The target is a putative Holliday junction resolvase from Micromonosporaceae.

Target sequence: MSHYAAGRRFEWACRDDLADNGYIVIRAAGSKGDAKVDLIAIKPGQLLFIQCKSTAGALGPAEWDRLVEVSAMVGAIPVLAAKGGRGQGIQYTRLLGPKKPRARVQDVKPFLLDEVGAAA

Starting binder: MIEIDFSNLNEEKVAEDGDKEVRFKVISRDEKGTLTLRLEDENGNSLEVEGSSPKDIENMKEFIQFMVDNFPQ

Predicted structure:
């Protein structure tokens, strides 16, 4: 199975998980330029721009910074979706600012899908 | 809800509500029926989304409506 096929499969899992948590989800097709958004998810009052990484690796600086930048242009929350451990589901991380090039700890926090108390 | 029409290829449409607007264009439709939509702001920033199922199409319309309601300055 190619990396492309595995990445698409994880992206579909993210789409399904977000939909199960009350989001309307749209697949982003490759955009012209350097923005790499995989999924767009919306709830009343909330917009997520999501990049899906099937491996729990870090986004590179270019992809990280561009996701943060594009999200800020439209008031979206930039989110990294990564595959959790076996049986652990998808781990969502909110990016709070640009990637720090020499830091081991980055400005992030866990992003919890708020399916119960969301502004529905 | 704004009436949103995806039938015309490569024709720019404007979705608007009050003083807010989003410009969009269907830029491709493949043989499987997959639609690719491009949204563009006045600064040349663009985003492309795609969908093929009837639910995908509904979601794309919901997205445009959401963007009109929340279009940034």
């Amino acid at each position: 199975m190619s990396h492309y096929a595995a990445g698409r499969r994880f992206e579909w899992a993210c789409r399904d998980d977000l939909a199960d948590n009350g989001y309307i989800v749209i697949r982003a097709a490759g955009s012209k330029g350097d923005a790499k958004v995989d999924l767009i998810a919306i709830k009343p009052g909330q917009l997520l721009f999501i990049q899906c990484k099937s491996t729990a690796g870090a986004l590179g600086p270019a992809e990280w910074d561009r996701l943060v930048e594009v999200s800020a242009m439209v008031g979206a929350i930039p989110v990294l979706a990564a595959k959790g451990g076996r049986g652990q589901g998808i781990q969502y991380t909110r990016l709070l600012g640009p990637k720090k090039p020499r830091a081991r700890v980055q400005d992030v926090k866990p992003f919890l899908l708020d399916e119960v108390g969301a502004a529905a | 809800m704004i009436e949103i029409d995806f039938s015309n290829l490569n024709e720019e449409k404007v979705a608007e509500d009050g003083d807010k607007e989003v410009r969009f264009k269907v830029i491709s439709r493949d043989e499987k029926g997959t639609l690719t939509l491009r949204l563009e702001d006045e600064n040349g920033n663009s985003l492309e989304v795609e969908g093929s199922s009837p639910k995908d199409i509904e979601n794309m319309k919901e997205f445009i409506q959401f963007m009109v309601d929340n279009f940034p300055q």

Every structure and binding outcome here is computed, not measured in an experiment.

## Candidate 1

R23S+E62A+I64V predicted binding outlook: likely negative. In the binder's helix, E62 rests against target I24, whereas the shorter alanine only grazes target I24 and I42. Binder positions 23 and 64 make no lasting contact before or after. On binder strand 4, E48 loses its backbone hydrogen bond to target A29, and E50 stops packing against target R27. No single edit can be blamed, and the starting binder remains the working design.

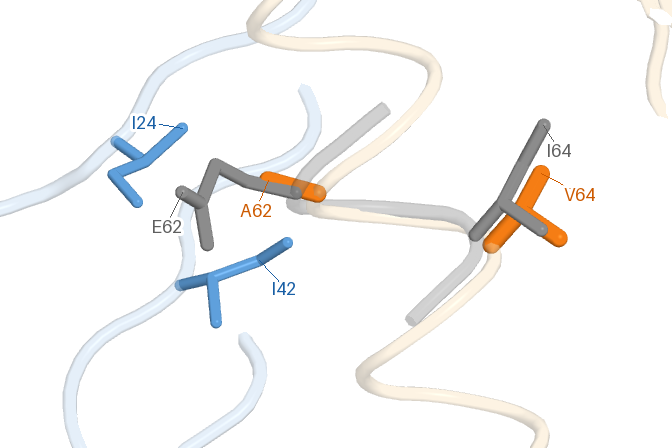
E62A and I64V, with old side chains in gray, new ones in orange, and target I24 and I42 in blue. The close-ups each come from a single predicted structure, whose polar contacts are dashed; some don't hold up in repeat predictions, and the text doesn't count them.

## Candidate 2

Following E50G+E62V+F63H, the binder is predicted to bind far less tightly than the working design. Binder E50 pairs backbones with target R27 and forms a salt bridge to it, E62 touches target I24, and F63 lies against target I26, I40 and I42. Glycine cannot make the bridge, and histidine is polar for an isoleucine patch. Either could matter, but the candidate has no reliable placement on the target. It is dropped.

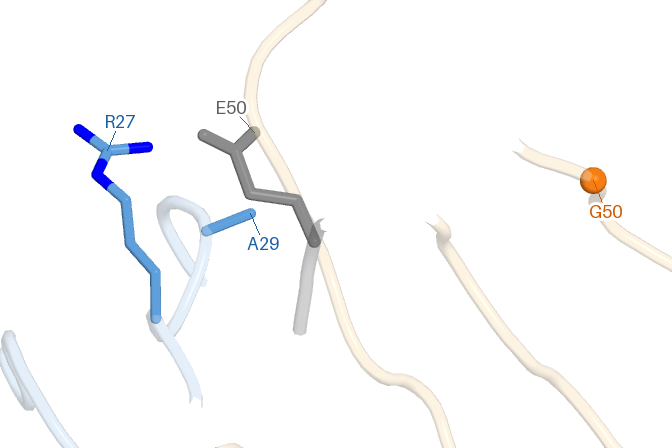
E50G near target R27 and A29, overlaid on the working design's pose.

## Candidate 3

There is reason to expect that F63V weakens binding. Valine is hydrophobic but probably too short to replace the ring against target I26, I40 and I42. The binder's placement becomes uncertain, and F63 stays.

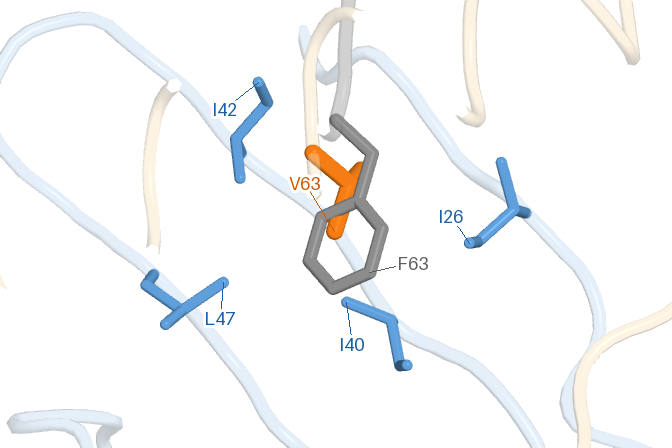
F63V with target I26, I40, I42 and L47.

## Candidate 4

I64V predicted binding outlook: likely neutral. Neither side chain at this helix position steadily touches the target. Binder E50 again loses its packing against target R27, so that loss alone seems insufficient to explain candidate 1. The edit is not kept.

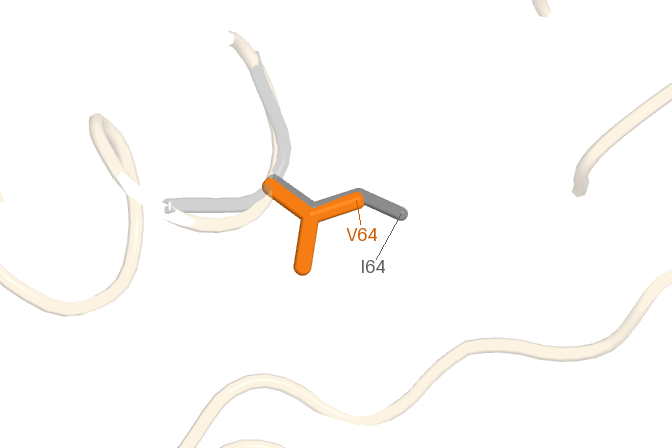
I64V, with no target residue close enough to draw.

## Candidate 5

Following E3P+N59D, the binder is expected to bind less tightly. Binder E3 lies in a loop without lasting contacts, while N59, in the helix, touches target I24 and hydrogen-bonds to the backbone of target V25. Aspartate adds a charge and lacks the amide's hydrogen-bond donor, a plausible cause, although the new contacts cannot be established. Neither edit is kept.

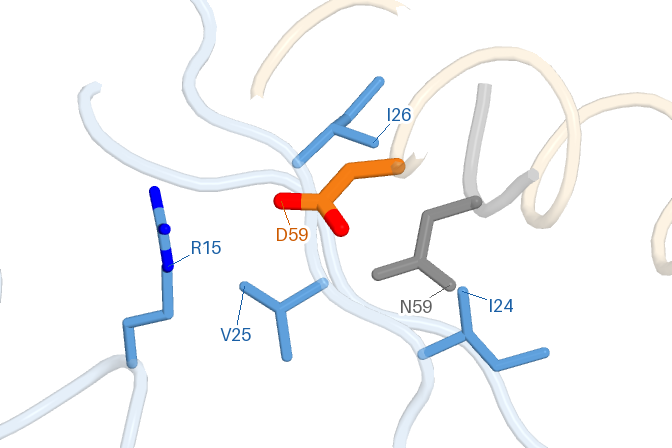
N59D with target R15, I24, V25 and I26.

## Candidate 6

There is reason to expect that L47E+E48V+F63I makes binding much weaker. Binder L47, on strand 4, sits against target I40 and F49, hydrophobic surroundings that should suit glutamate poorly. The other edits alter binder E48, which pairs with target A29, and remove the F63 ring from the isoleucine patch. No dependable complex emerges, and all three are discarded.

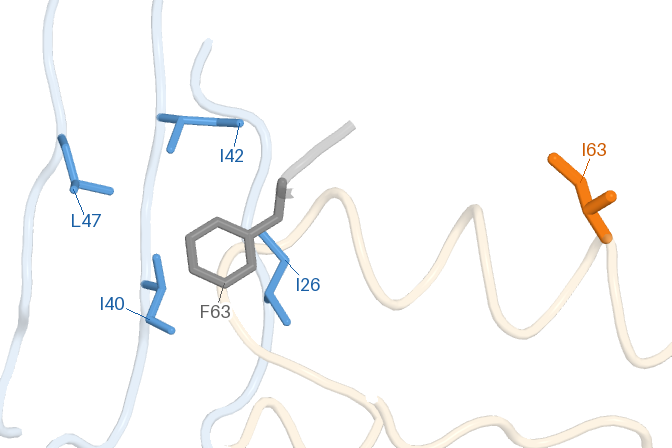
F63I near target I26, I40, I42 and L47, overlaid on the working design's pose.

## Candidate 7

N59K predicted binding outlook: likely strongly negative. This edit alone leaves the binder without a convincing placement. A long, charged lysine probably cannot reproduce asparagine's close fit against target I24 and the V25 backbone. N59 stays.

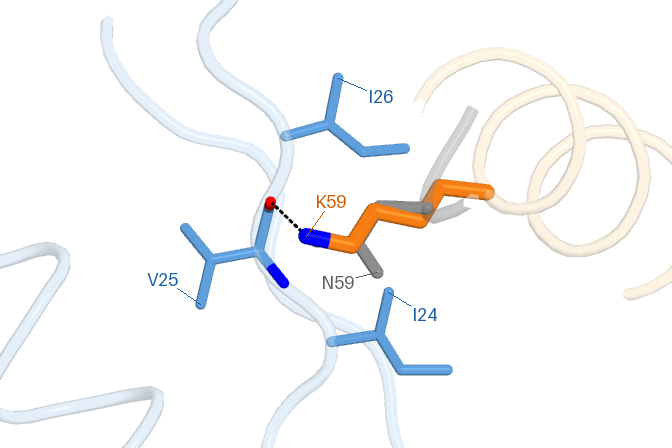
N59K with target I24, V25 and I26.

## Candidate 8

Following P54E, the binder is predicted to bind about as tightly as the working design. This position, early in the helix, has no persistent target contact as either proline or glutamate. P54 stays.

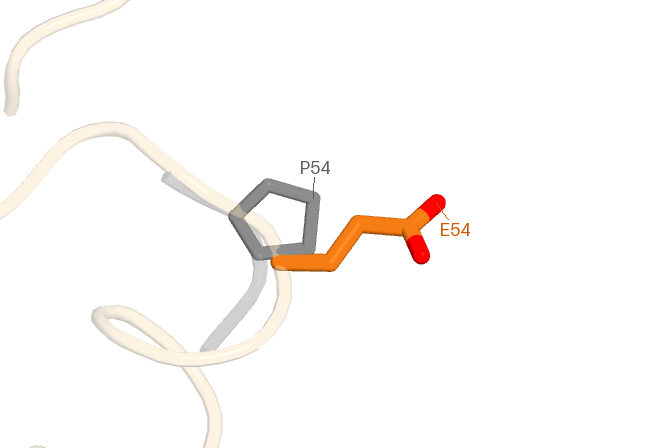
P54E, with no target residue near enough to show.

## Candidate 9

There is reason to expect that E48Q+F66N weakens binding greatly. Binder F66, in the helix, covers target I42, Q46 and L47, a largely hydrophobic surface ill suited to a small, polar asparagine. Glutamine at binder position 48 could in principle keep the backbone bond to target A29, so F66N is the likelier cause. It is not tested alone, however, and the new geometry is uncertain. Both edits are dropped.

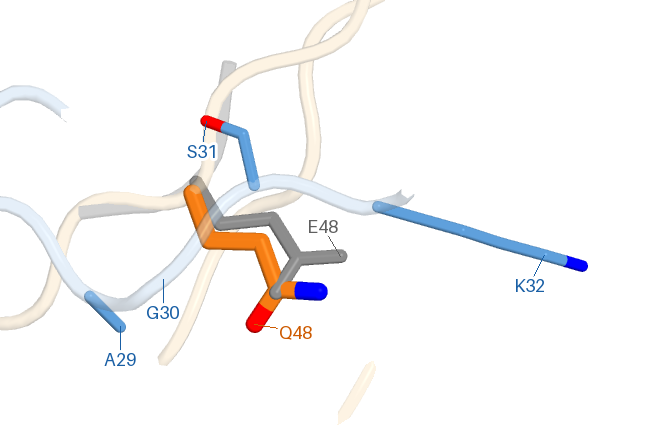
E48Q with target A29, G30, S31 and K32.

## Candidate 10

D56E+E62A predicted binding outlook: likely positive. In the binder's helix, D56 has no steady partner, but E56 forms salt bridges with target R15 and R27. Glutamate's extra methylene probably brings the charge within reach. Binder A62 rests against target I24, as E62 does. The bridges are the likeliest explanation, though neither edit is isolated. Both enter the working design.

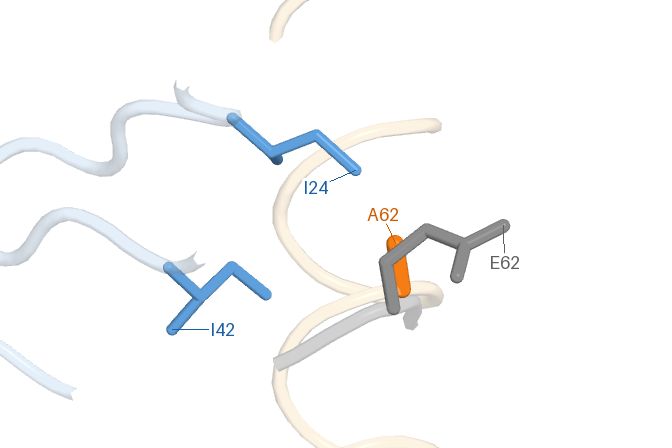
E62A with target I24 and I42.

## Candidate 11

Following F63Y, the binder is predicted to bind more tightly. In the working design, F63 contacts target I26 and I40. Tyrosine keeps both and reaches target I42, while binder N45 gains contact with target V74. The slightly longer aromatic side chain may fit this patch better. Y63 is carried forward.

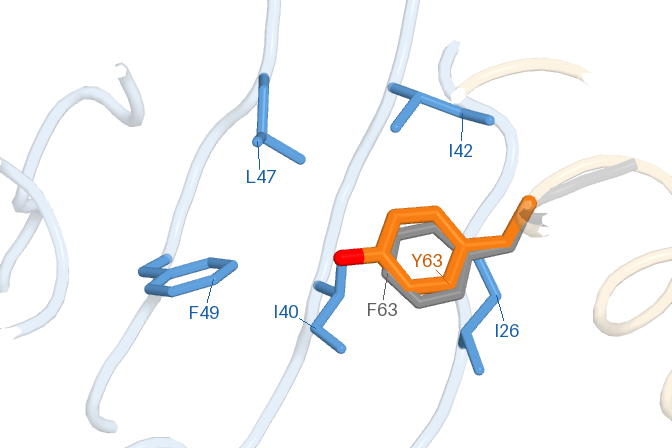
F63Y with target I26, I40, I42, L47 and F49.

## Candidate 12

There is reason to expect that D30K+L47V+N59D makes binding far weaker. Binder D30, on strand 2, has no lasting contact. L47V shortens a side chain that meets target I40, and N59D again removes the amide that bonds to the target V25 backbone. Either may contribute, but the complex is too uncertain to tell. None is kept.

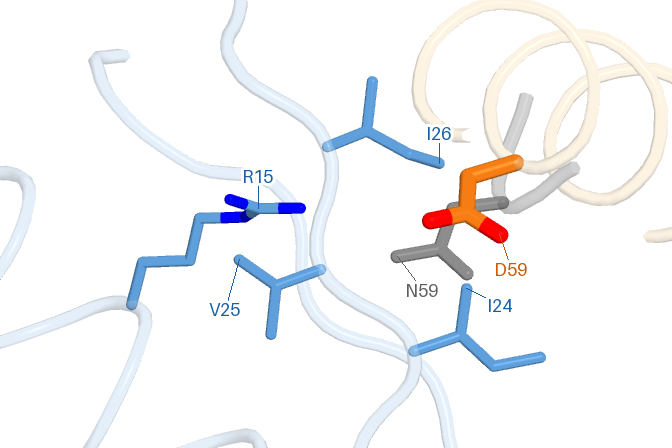
N59D beside target R15, I24, V25 and I26.

## Candidate 13

E48F+N59F+F66W predicted binding outlook: likely strongly negative. All three enlarge interface residues, including binder E48 opposite target A29. Phenylalanine cannot supply N59's side-chain hydrogen bond to target V25, and tryptophan may crowd target I42 and L47. With no trustworthy placement, these remain inferences. The working design is unchanged.

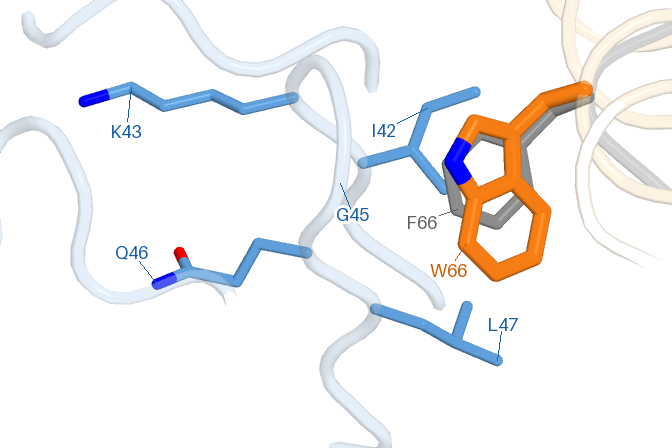
F66W near target I42, Q46 and L47, overlaid on the working design's pose.

## Candidate 14

Following M1Q+E16K+N70S, the binder is expected to bind more tightly. Binder positions 1 and 70 lie in loops and position 16 on strand 1. None steadily touches the target before or after, so the contacts do not explain the gain. All three edits join the working design.

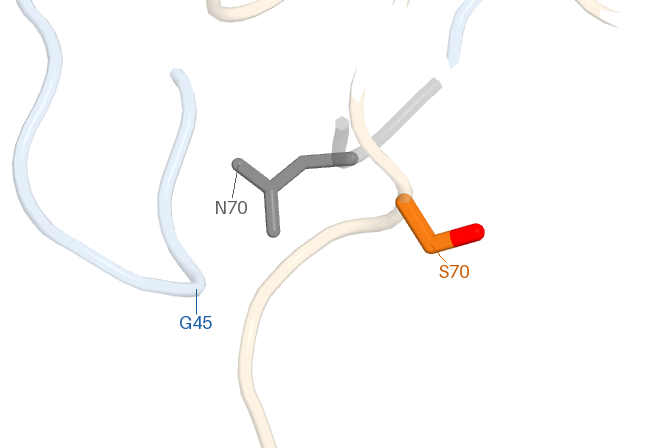
N70S with target G45.

## Candidate 15

There is reason to expect that D41N+L47V+Y63F weakens binding. Binder position 41, on strand 3, only brushes target V74 either way. L47V reduces packing against target I40 to a glancing touch, while F63 keeps tyrosine's contacts with target I26, I40 and I42. The shorter valine and the missing hydroxyl may both matter. The candidate is dropped.

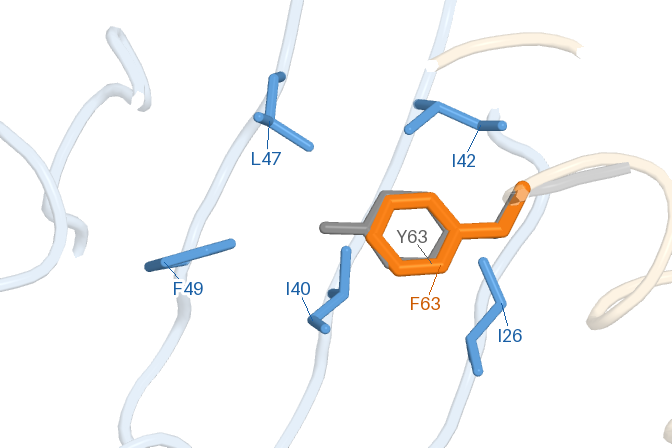
Y63F with target I26, I40, I42, L47 and F49.

## Candidate 16

D30K+L35I+Y63F predicted binding outlook: likely strongly negative. Binder positions 30 and 35, on strands 2 and 3, make no sustained contact in either form. F63 still meets the three target isoleucines and adds target L47, but binder E56 loses its salt bridge to target R15. That loss may contribute, though it cannot be traced to one edit. Since phenylalanine also reaches target I42 here, that contact alone is unlikely to explain tyrosine's advantage. None of the edits is kept.

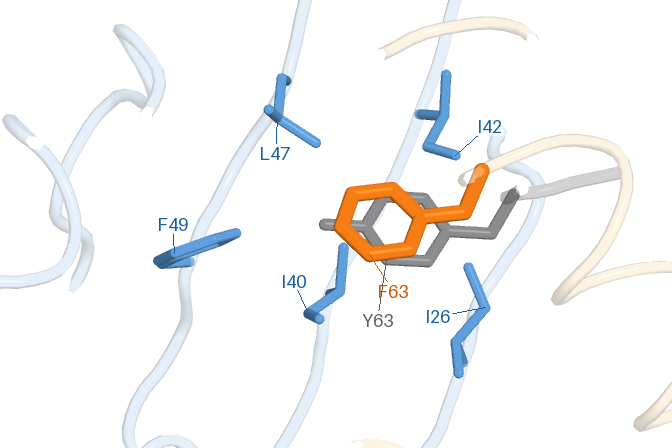
Y63F beside target I26, I40, I42, L47 and F49.

## Candidate 17

Following R23S, the binder is predicted to bind about as tightly as the working design. Neither residue at this strand 2 position holds a target contact, and R23 stays.

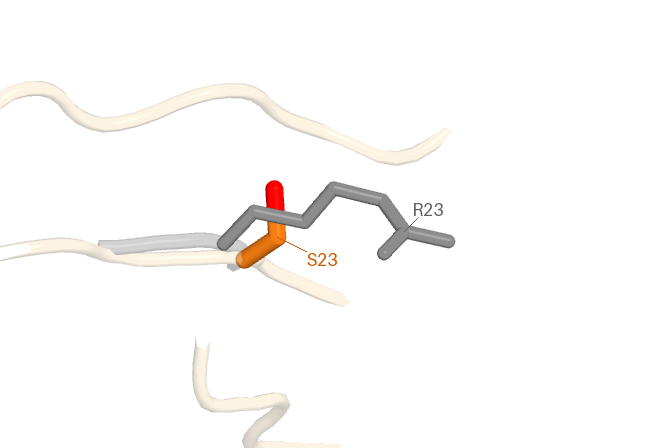
R23S, with no target residue within drawing distance.

## Final design

The best design is candidate 14, which carries M1Q+E16K+D56E+E62A+F63Y+N70S. Its interface is modelled with confidence, and it is predicted to bind far better than the starting binder.

Final sequence: QIEIDFSNLNEEKVAKDGDKEVRFKVISRDEKGTLTLRLEDENGNSLEVEGSSPKEIENMKAYIQFMVDSFPQ

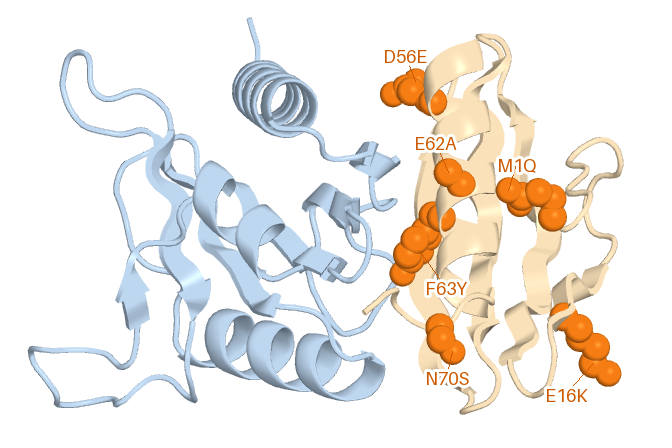
The final complex, with the target in pale blue, the binder in pale orange, and side chains that differ from the start as orange spheres.

## What the target wants

The predictions favor a binder strand that pairs with the target backbone, E48 with target A29 and E50 with target R27. Alongside, hydrophobic binder residues L47 and V49 cover target I40 and I26, respectively.

On the binder's helix, they favor aromatic rings over the target's hydrophobic patch: tyrosine at 63 against target I26, I40 and I42, and phenylalanine at 66 against target I42 and L47. Asparagine at 59 supplies a compact amide for the target V25 backbone. Glutamates at binder positions 50 and 56 meet target R27, with E56 also reaching target R15. Alanine suffices at 62 when E56 is present.

The edits to avoid, on these predictions, are lysine at binder position 59 and valine at 63, each unfavorable alone. Combined edits also argue, less directly, against aspartate or phenylalanine at 59, a shorter or charged residue at 47, glycine at 50, and asparagine or tryptophan at 66.